The chemical problem at this site is one of mixed character. A greasy strand and a tryptophan invite nonpolar side chains, but arginines and a glutamate sit close by, so a binder has to bury hydrophobic surface without leaving charge badly matched. The target is a xylan-binding carbohydrate binding module domain, approached here by a 67-residue helical minibinder. Everything below is computed, not measured: structures come from a prediction model, and each swap is judged by how the model rates the interface with and without it.

Target sequence: MPFAIVAFDDTQKSVTGTTETEIKYTRFANTVIKWTQMMIVATLWVSGGTGYLKIYIDSETSPRLQFSTTLTSETRFQDTFSIGDLSAGIHTVRVKLVNSGSYVTYNKLLEVYVR

Starting binder sequence: DIYTAILIKLALRVEQEPDPKELKRAFKIFREFAEKNAGKIDKDILTYYVRSAEAVLKHVEREEAAQ

Modelled complex:
């Protein structure tokens, strides 16, 4: 199977301001197949400023992937990053939003794939 | 096709659920659907999501036991 989906969540979430806030979460198993890549599909938009959507694995403090936008209408982003370094076991994907200023950042669609 | 889509949706409810009590409820629903409809779902897809959801459940159960 080239990509397996491990999360789907199209609930709209929003964060106002400059404090990074976790808005979505999933687990995935790195025990059945040793995965090497993760692909994120997400929608993102803002009321102003620059909004960021950041992807963290487990308790890591640096995001493995981020998207950014200044657009005020829902915009689709897609990218991949390496997860071949992860140990066997259950891992988590944590999705955080933040804005550059006192504006709202929105996410609606989130799809997470592994291969 | 439709059975595969439903299987995956139910598996994701298990994997995405942060509350262990709700995760166990979601797992029961997933497992019942998988057992009832196994013959209608691609064998490799079925095997993967069943094993994945079971691994998540066991991980959550081990975390609860350690508290």
């Amino acid at each position: 199977m080239p990509f397996a989906i491990v999360a789907f969540d199209d609930t709209q979430k929003s964060v106002t301001g400059t404090t990074e806030t976790e808005i979505k979460y999933t687990r995935f198993a790195n025990t059945v197949i040793k995965w090497t890549q993760m692909m994120i599909v997400a929608t993102l938009w803002v009321s102003g400023g620059t909004g960021y959507l950041k992807i963290y694995i487990d308790s890591e403090t640096s995001p493995r992937l981020q998207f950014s936008t200044t657009l005020t209408s829902e915009t689709r982003f897609q990218d991949t990053f390496s997860i071949g370094d992860l140990s066997a076991g259950i891992h988590t994907v944590r999705v955080k939003l933040v804005n550059s200023g006192s504006y709202v950042t929105y996410n609606k669609l989130l799809e997470v794939y592994v291969r | 096709d439709i059975y595969t889509a439903i299987l995956i949706k139910l598996a994701l409810r298990v994997e995405q659920e942060p509350d262990p009590k709700e995760l166990k409820r979601a797992f029961k629903i997933f497992r019942e659907f998988a057992e009832k409809n196994a013959g209608k779902i691609d064998k490799d897809i079925l095997t993967y999501y069943v094993r994945s959801a079971e691994a998540v459940l066991k991980h959550v159960e081990r975390e609860e036991a350690a508290q």

In the starting model, the binder's helix 1 lays L12 across target residues I5, V6, A7 and F8. Helix 3 brings Y48 to V32 and W35, V56 to R27, and H59 to I90. The loop after helix 1 runs beside R27. This design is the first current lead.

The first candidate carries V60A, a trim of a nonpolar side chain on the binder's helix 3. It ranks lower than the current lead, which stays in place. V60 only grazes target R27 to begin with, and with A60 the model no longer settles on a trustworthy arrangement of the two chains. The smaller side chain offers less nonpolar surface, which may contribute, but so slight a contact does not fully explain the loss.

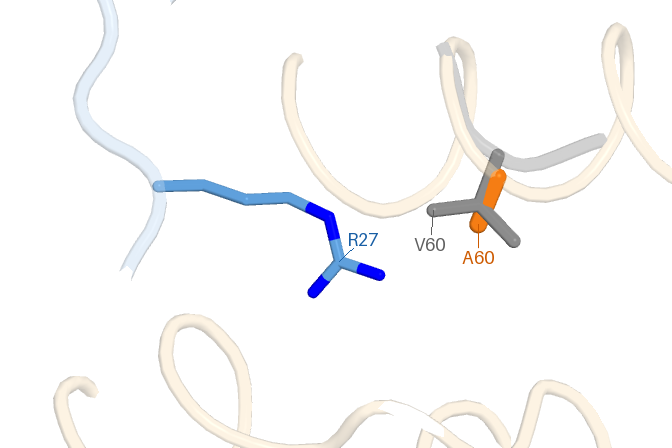
V60A on the binder's helix 3, with the old side chain in gray, the new one in orange and target residue R27 in blue. These views use one predicted model apiece and draw its polar contacts as dashes; the text counts only contacts that most of the models share.

The next candidate tests P18R, in the binder loop that follows helix 1. It ranks far higher and becomes the current lead. P18 makes only marginal contact with target Y25 and R27, whereas R18 forms a salt bridge with E22 and lies against Y25. Its positive charge also comes near R94, which is a likely cost. The gain presumably reflects the new pairing of opposite charges with E22 outweighing that repulsion.

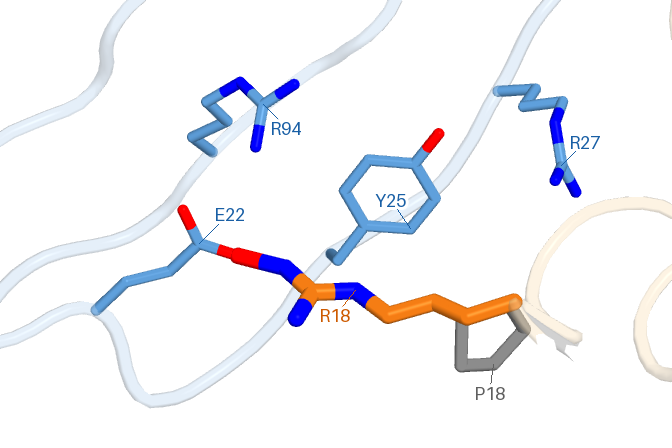
P18R in the binder loop, shown with target residues E22, Y25, R27 and R94.

L12D puts a charged side chain in place of a nonpolar one on the binder's helix 1. Predicted affinity is far lower, and the current lead is kept. L12 covers target residues I5, V6, A7 and F8; with D12 the model finds no dependable placement for the binder, so there are no new contacts to compare. The likely reason is that a negative charge is a poor match for this nonpolar patch.

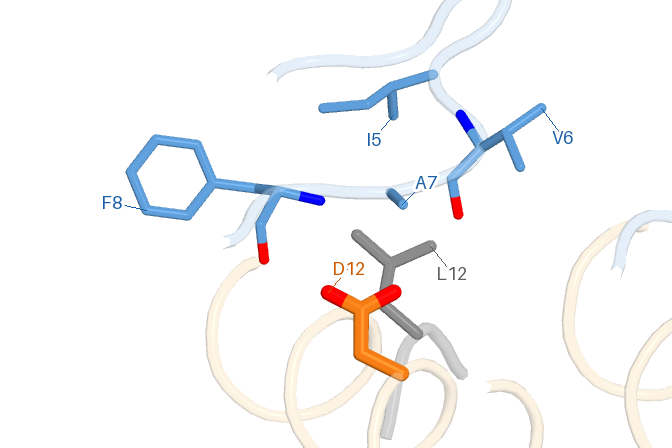
L12D on the binder's helix 1, shown with target residues I5, V6, A7 and F8.

E17M exchanges a charged side chain for a long nonpolar one, in the loop next to R18. The candidate ranks lower and is set aside. Position 17 holds R27 through its backbone, and that hydrogen bond survives the swap. What disappears lies elsewhere: a backbone hydrogen bond from the binder's E15 to R27, and the packing of Y48 on M1 and A4. Why a change at 17 should disturb them is not clear from the contacts.

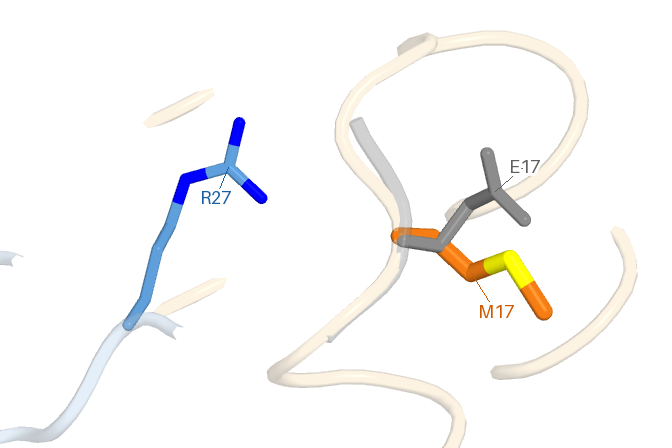
E17M in the binder loop, shown with target residue R27.

On helix 3, A55M replaces a very small side chain with a long, flexible one. The swap is predicted to destabilize the complex, so the current lead is unchanged. A55 lightly touches A29, T31 and I90, and M55 packs firmly on all three. More contact does not mean a better rank here; perhaps the larger side chain is crowded in a space that suits alanine.

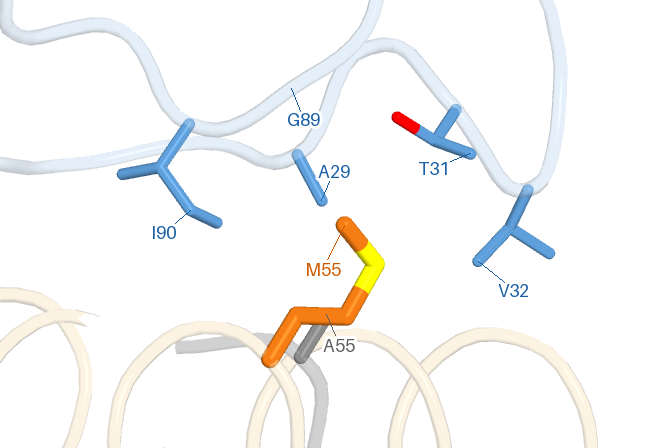
A55M on the binder's helix 3, shown with target residues A29, T31, V32, G89 and I90.

R51P introduces a proline within helix 3. It ranks lower and is not carried forward. R51 packs on V32, while P51 hardly reaches it, and Y48 also loses its contact with M1. Proline fits poorly inside a helix, so a strained binder backbone is a plausible cause alongside the lost packing.

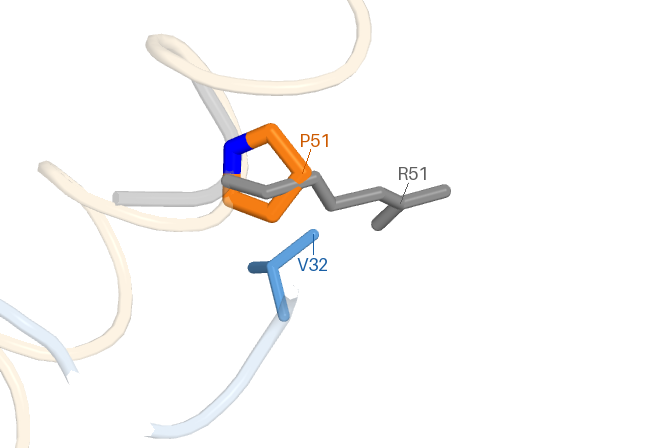
R51P on the binder's helix 3, shown with target residue V32.

I45L swaps one nonpolar side chain for another of equal size but different shape, again on helix 3. The model rates it far lower, and the current lead stands. I45 has only a marginal contact with M1, which L45 does not keep, and Y48 lets go of M1 as well. These are small changes for so large a drop, and the contacts leave most of it unexplained.

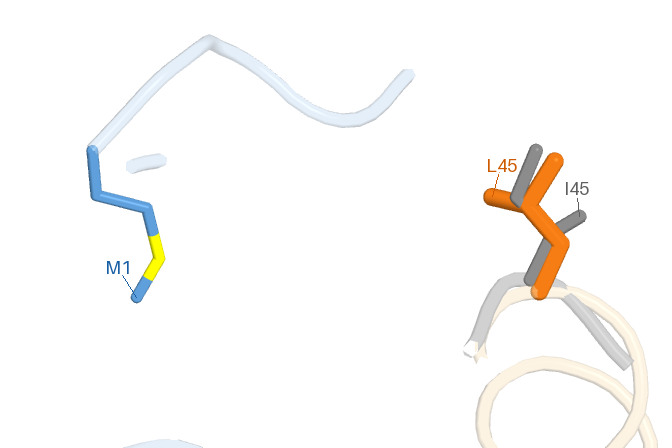
I45L on the binder's helix 3, shown with target residue M1.

V56I lengthens a nonpolar side chain on helix 3. It ranks far higher and becomes the current lead. V56 packs on R27 alone; I56 keeps that contact and adds I90. Nearby, V60 now packs on R27 and E15 on V6, although Y48 gives up M1 and Q16 gives up T26. The simplest inference is that the extra nonpolar bulk is well used against I90.

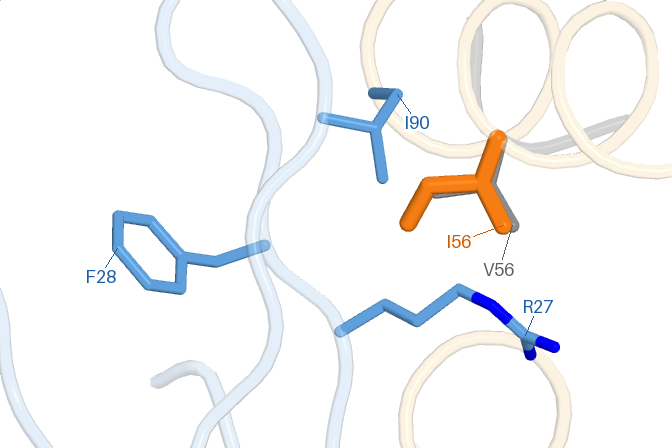
V56I on the binder's helix 3, shown with target residues R27, F28 and I90.

R18P returns the loop position to its starting residue, now with I56 present. Predicted affinity is lower, and R18 is retained. P18 still packs on Y25 and gains a backbone hydrogen bond to R27, but the salt bridge with E22 is gone. Proline carries no charge to offer E22, which probably accounts for the loss and agrees with the earlier swap in the opposite direction.

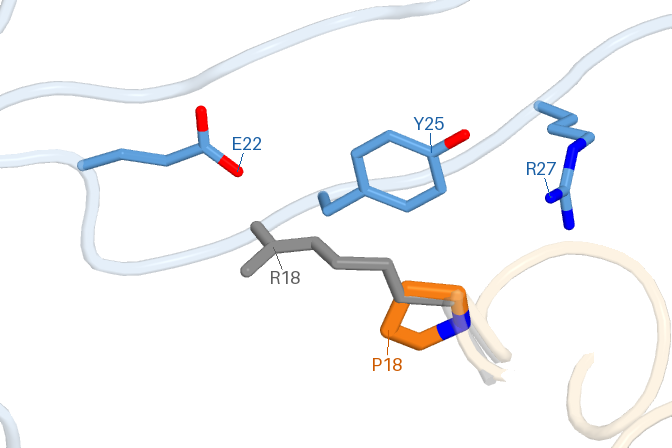
R18P in the binder loop, shown with target residues E22, Y25 and R27.

Y48F removes only the hydroxyl group from an aromatic side chain on helix 3. The swap is predicted to be strongly damaging, and the current lead remains. Y48 packs on A4, V32, I33 and W35; F48 keeps only A4 and W35, and E15 loses its contact with V6. The ring is still there, so the loss may reflect the missing polar group, though the lead's model shows no hydrogen bond from Y48 at this stage.

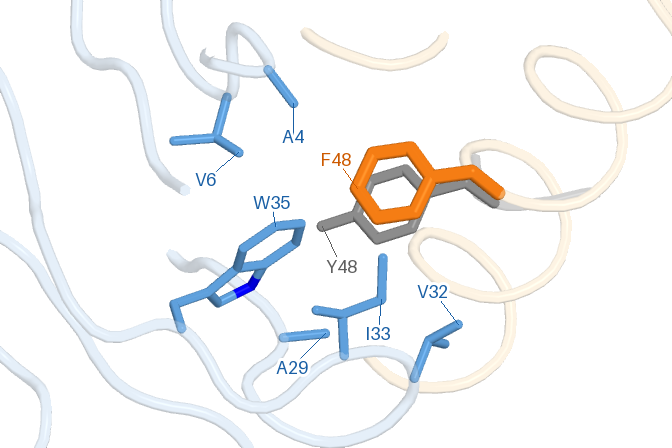
Y48F on the binder's helix 3, shown with target residues A4, V6, A29, V32, I33 and W35.

A55V makes a smaller enlargement at position 55 than methionine did. It ranks far lower and is dropped. V55 packs on I90, where A55 barely reaches, and Y48 regains M1, yet E15 loses V6 and V60 loses R27. As with A55M, added bulk brings added local contact and a poorer rank, consistent with limited room at this position.

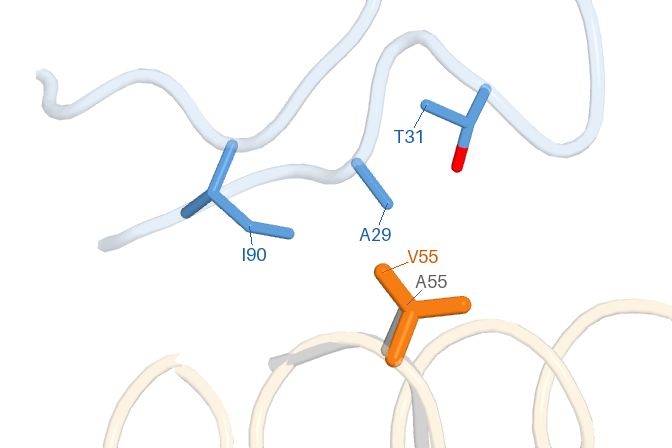
A55V on the binder's helix 3, shown with target residues A29, T31 and I90.

E15F replaces a charged side chain with a large aromatic one on helix 1. This candidate ranks higher and becomes the current lead. Both residues pack on V6 and pair with R27 through the backbone, so the key local contacts persist. Around them, I45 and Y48 now pack on M1 and Q16 on T26, while V60 leaves R27 and Y48 leaves I33. A nonpolar ring is probably a better partner for V6 than a charged side chain.

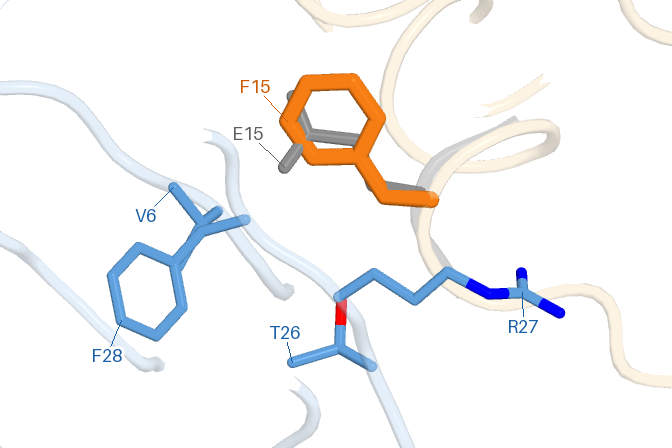
E15F on the binder's helix 1, shown with target residues V6, T26, R27 and F28.

R18K trades one positively charged side chain for another in the loop. The two rank about level, so the current lead is kept. K18 reproduces the whole pattern: the salt bridge with E22, the packing on Y25 and the nearness to R94. Retained charge is the likely reason the swap is tolerated.

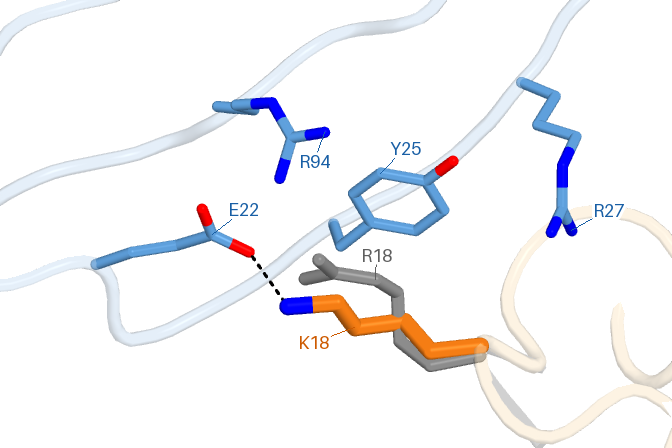
R18K in the binder loop, shown with target residues E22, Y25, R27 and R94.

Y48H exchanges the tyrosine for a smaller, more polar aromatic. It is predicted to be tolerated, with no real change in rank, and Y48 stays. That is surprising on contacts alone. Y48 now packs on M1, A4, V32 and W35 and hydrogen-bonds to W35 and to the backbone of A29, whereas H48 keeps only the packing on W35. A polar aromatic may be what matters, but the contacts do not settle it.

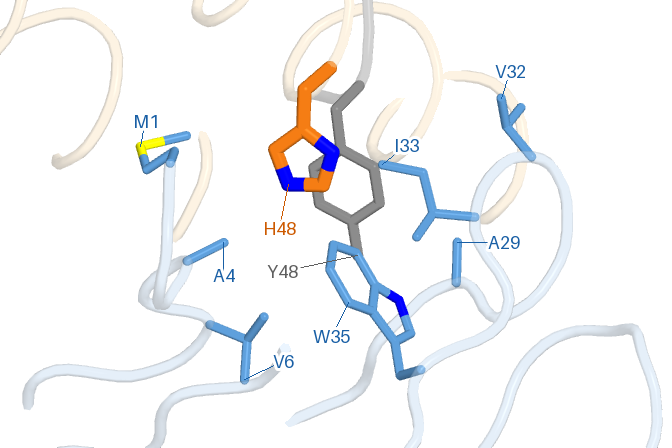
Y48H on the binder's helix 3, shown with target residues M1, A4, V6, A29, V32, I33 and W35.

I8L is a change of shape between nonpolar side chains near the start of helix 1. The outcome is neutral, and the current lead is unchanged. Both residues merely brush I5, so the interface has little reason to register the difference.

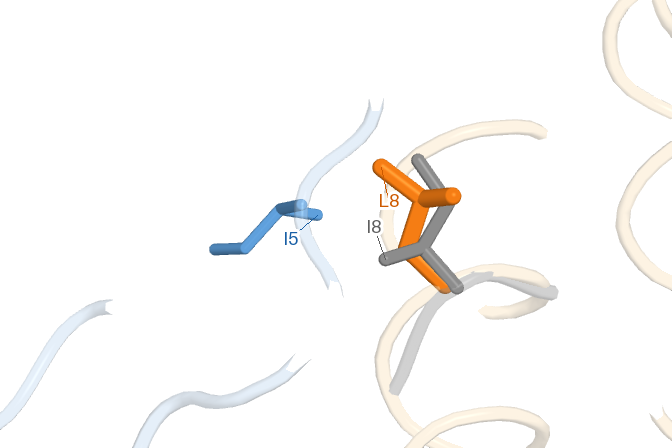
I8L on the binder's helix 1, shown with target residue I5.

E17Q removes the charge at position 17 while nearly preserving size. Predicted affinity is essentially unchanged, and E17 is kept. The backbone hydrogen bond to R27 remains, although F15 loses one of its own to the same residue. Since position 17 makes its contact through the backbone, its side-chain charge appears to matter little.

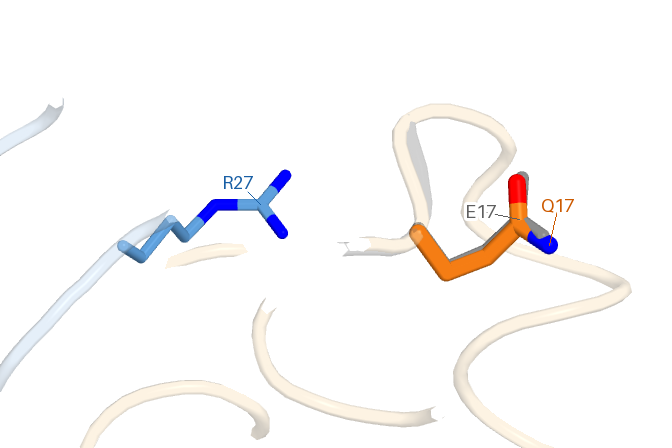
E17Q in the binder loop, shown with target residue R27.

E17A cuts the same side chain back to a methyl group. It too ranks about level with the current lead, which stays. The backbone of A17 still bonds to R27; F15 again loses a backbone bond there, and Y48 picks up I33. The result fits a position whose side chain adds little.

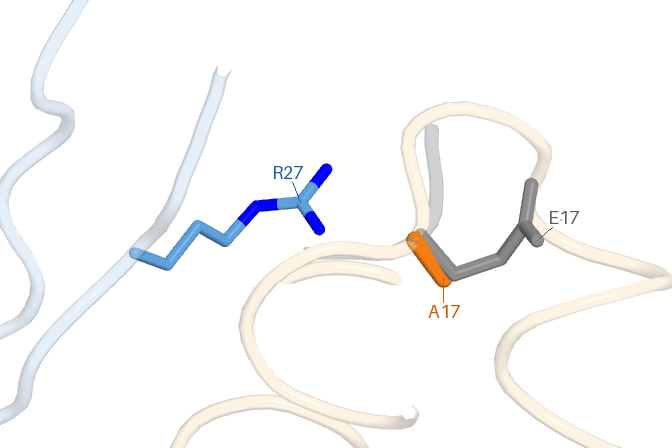
E17A in the binder loop, shown with target residue R27.

H59G strips away a whole side chain on helix 3. The swap is predicted to be tolerated, leaving the current lead in place. H59 packs on I90, and G59 has no lasting contact with the target, while Y48 gains A29. The contact with I90 through H59 therefore seems dispensable, at least when I56 also covers that residue.

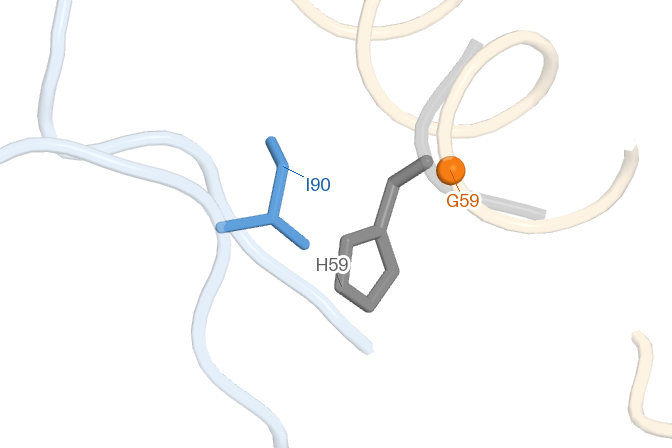
H59G on the binder's helix 3, shown with target residue I90.

The overall best design is thus the starting binder with P18R, V56I and E15F, and it ranks far higher than the start.

Final binder sequence: DIYTAILIKLALRVFQERDPKELKRAFKIFREFAEKNAGKIDKDILTYYVRSAEAILKHVEREEAAQ

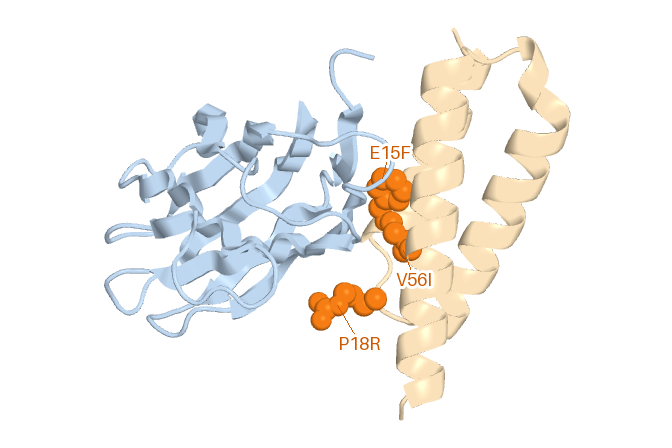
The whole final complex, with the target in pale blue, the binder in pale orange and the side chains that differ from the start as orange spheres.

For this target, the predictions favor a nonpolar face on helix 1, set against the strand from I5 to F8. L12 is its center, and a charge there is strongly disfavored. Position 15 does better with an aromatic than with glutamate, although only phenylalanine is tried. In the loop, position 18 wants a positive charge to pair with E22: arginine and lysine rank alike, and proline falls behind in both comparisons.

Helix 3 calls for closer attention to size. Position 56 favors isoleucine over valine, reaching both R27 and I90, but position 55 should stay small, since valine and methionine both rank lower despite touching more of the target. Position 48 accepts tyrosine or histidine but not phenylalanine, a hint in favor of a polar aromatic that stays tentative because the swaps are tested in different leads. Isoleucine at 45 and valine at 60 are best left alone, even though their contacts do not fully show why, and proline at 51 is best avoided.

Positions 8, 17 and 59 look more forgiving. Position 17 tolerates glutamine and alanine, though methionine ranks lower in an earlier lead. The broader lesson is that extra contact is not a goal in itself: the predictions favor matched charge and well-fitted nonpolar bulk over simply filling space.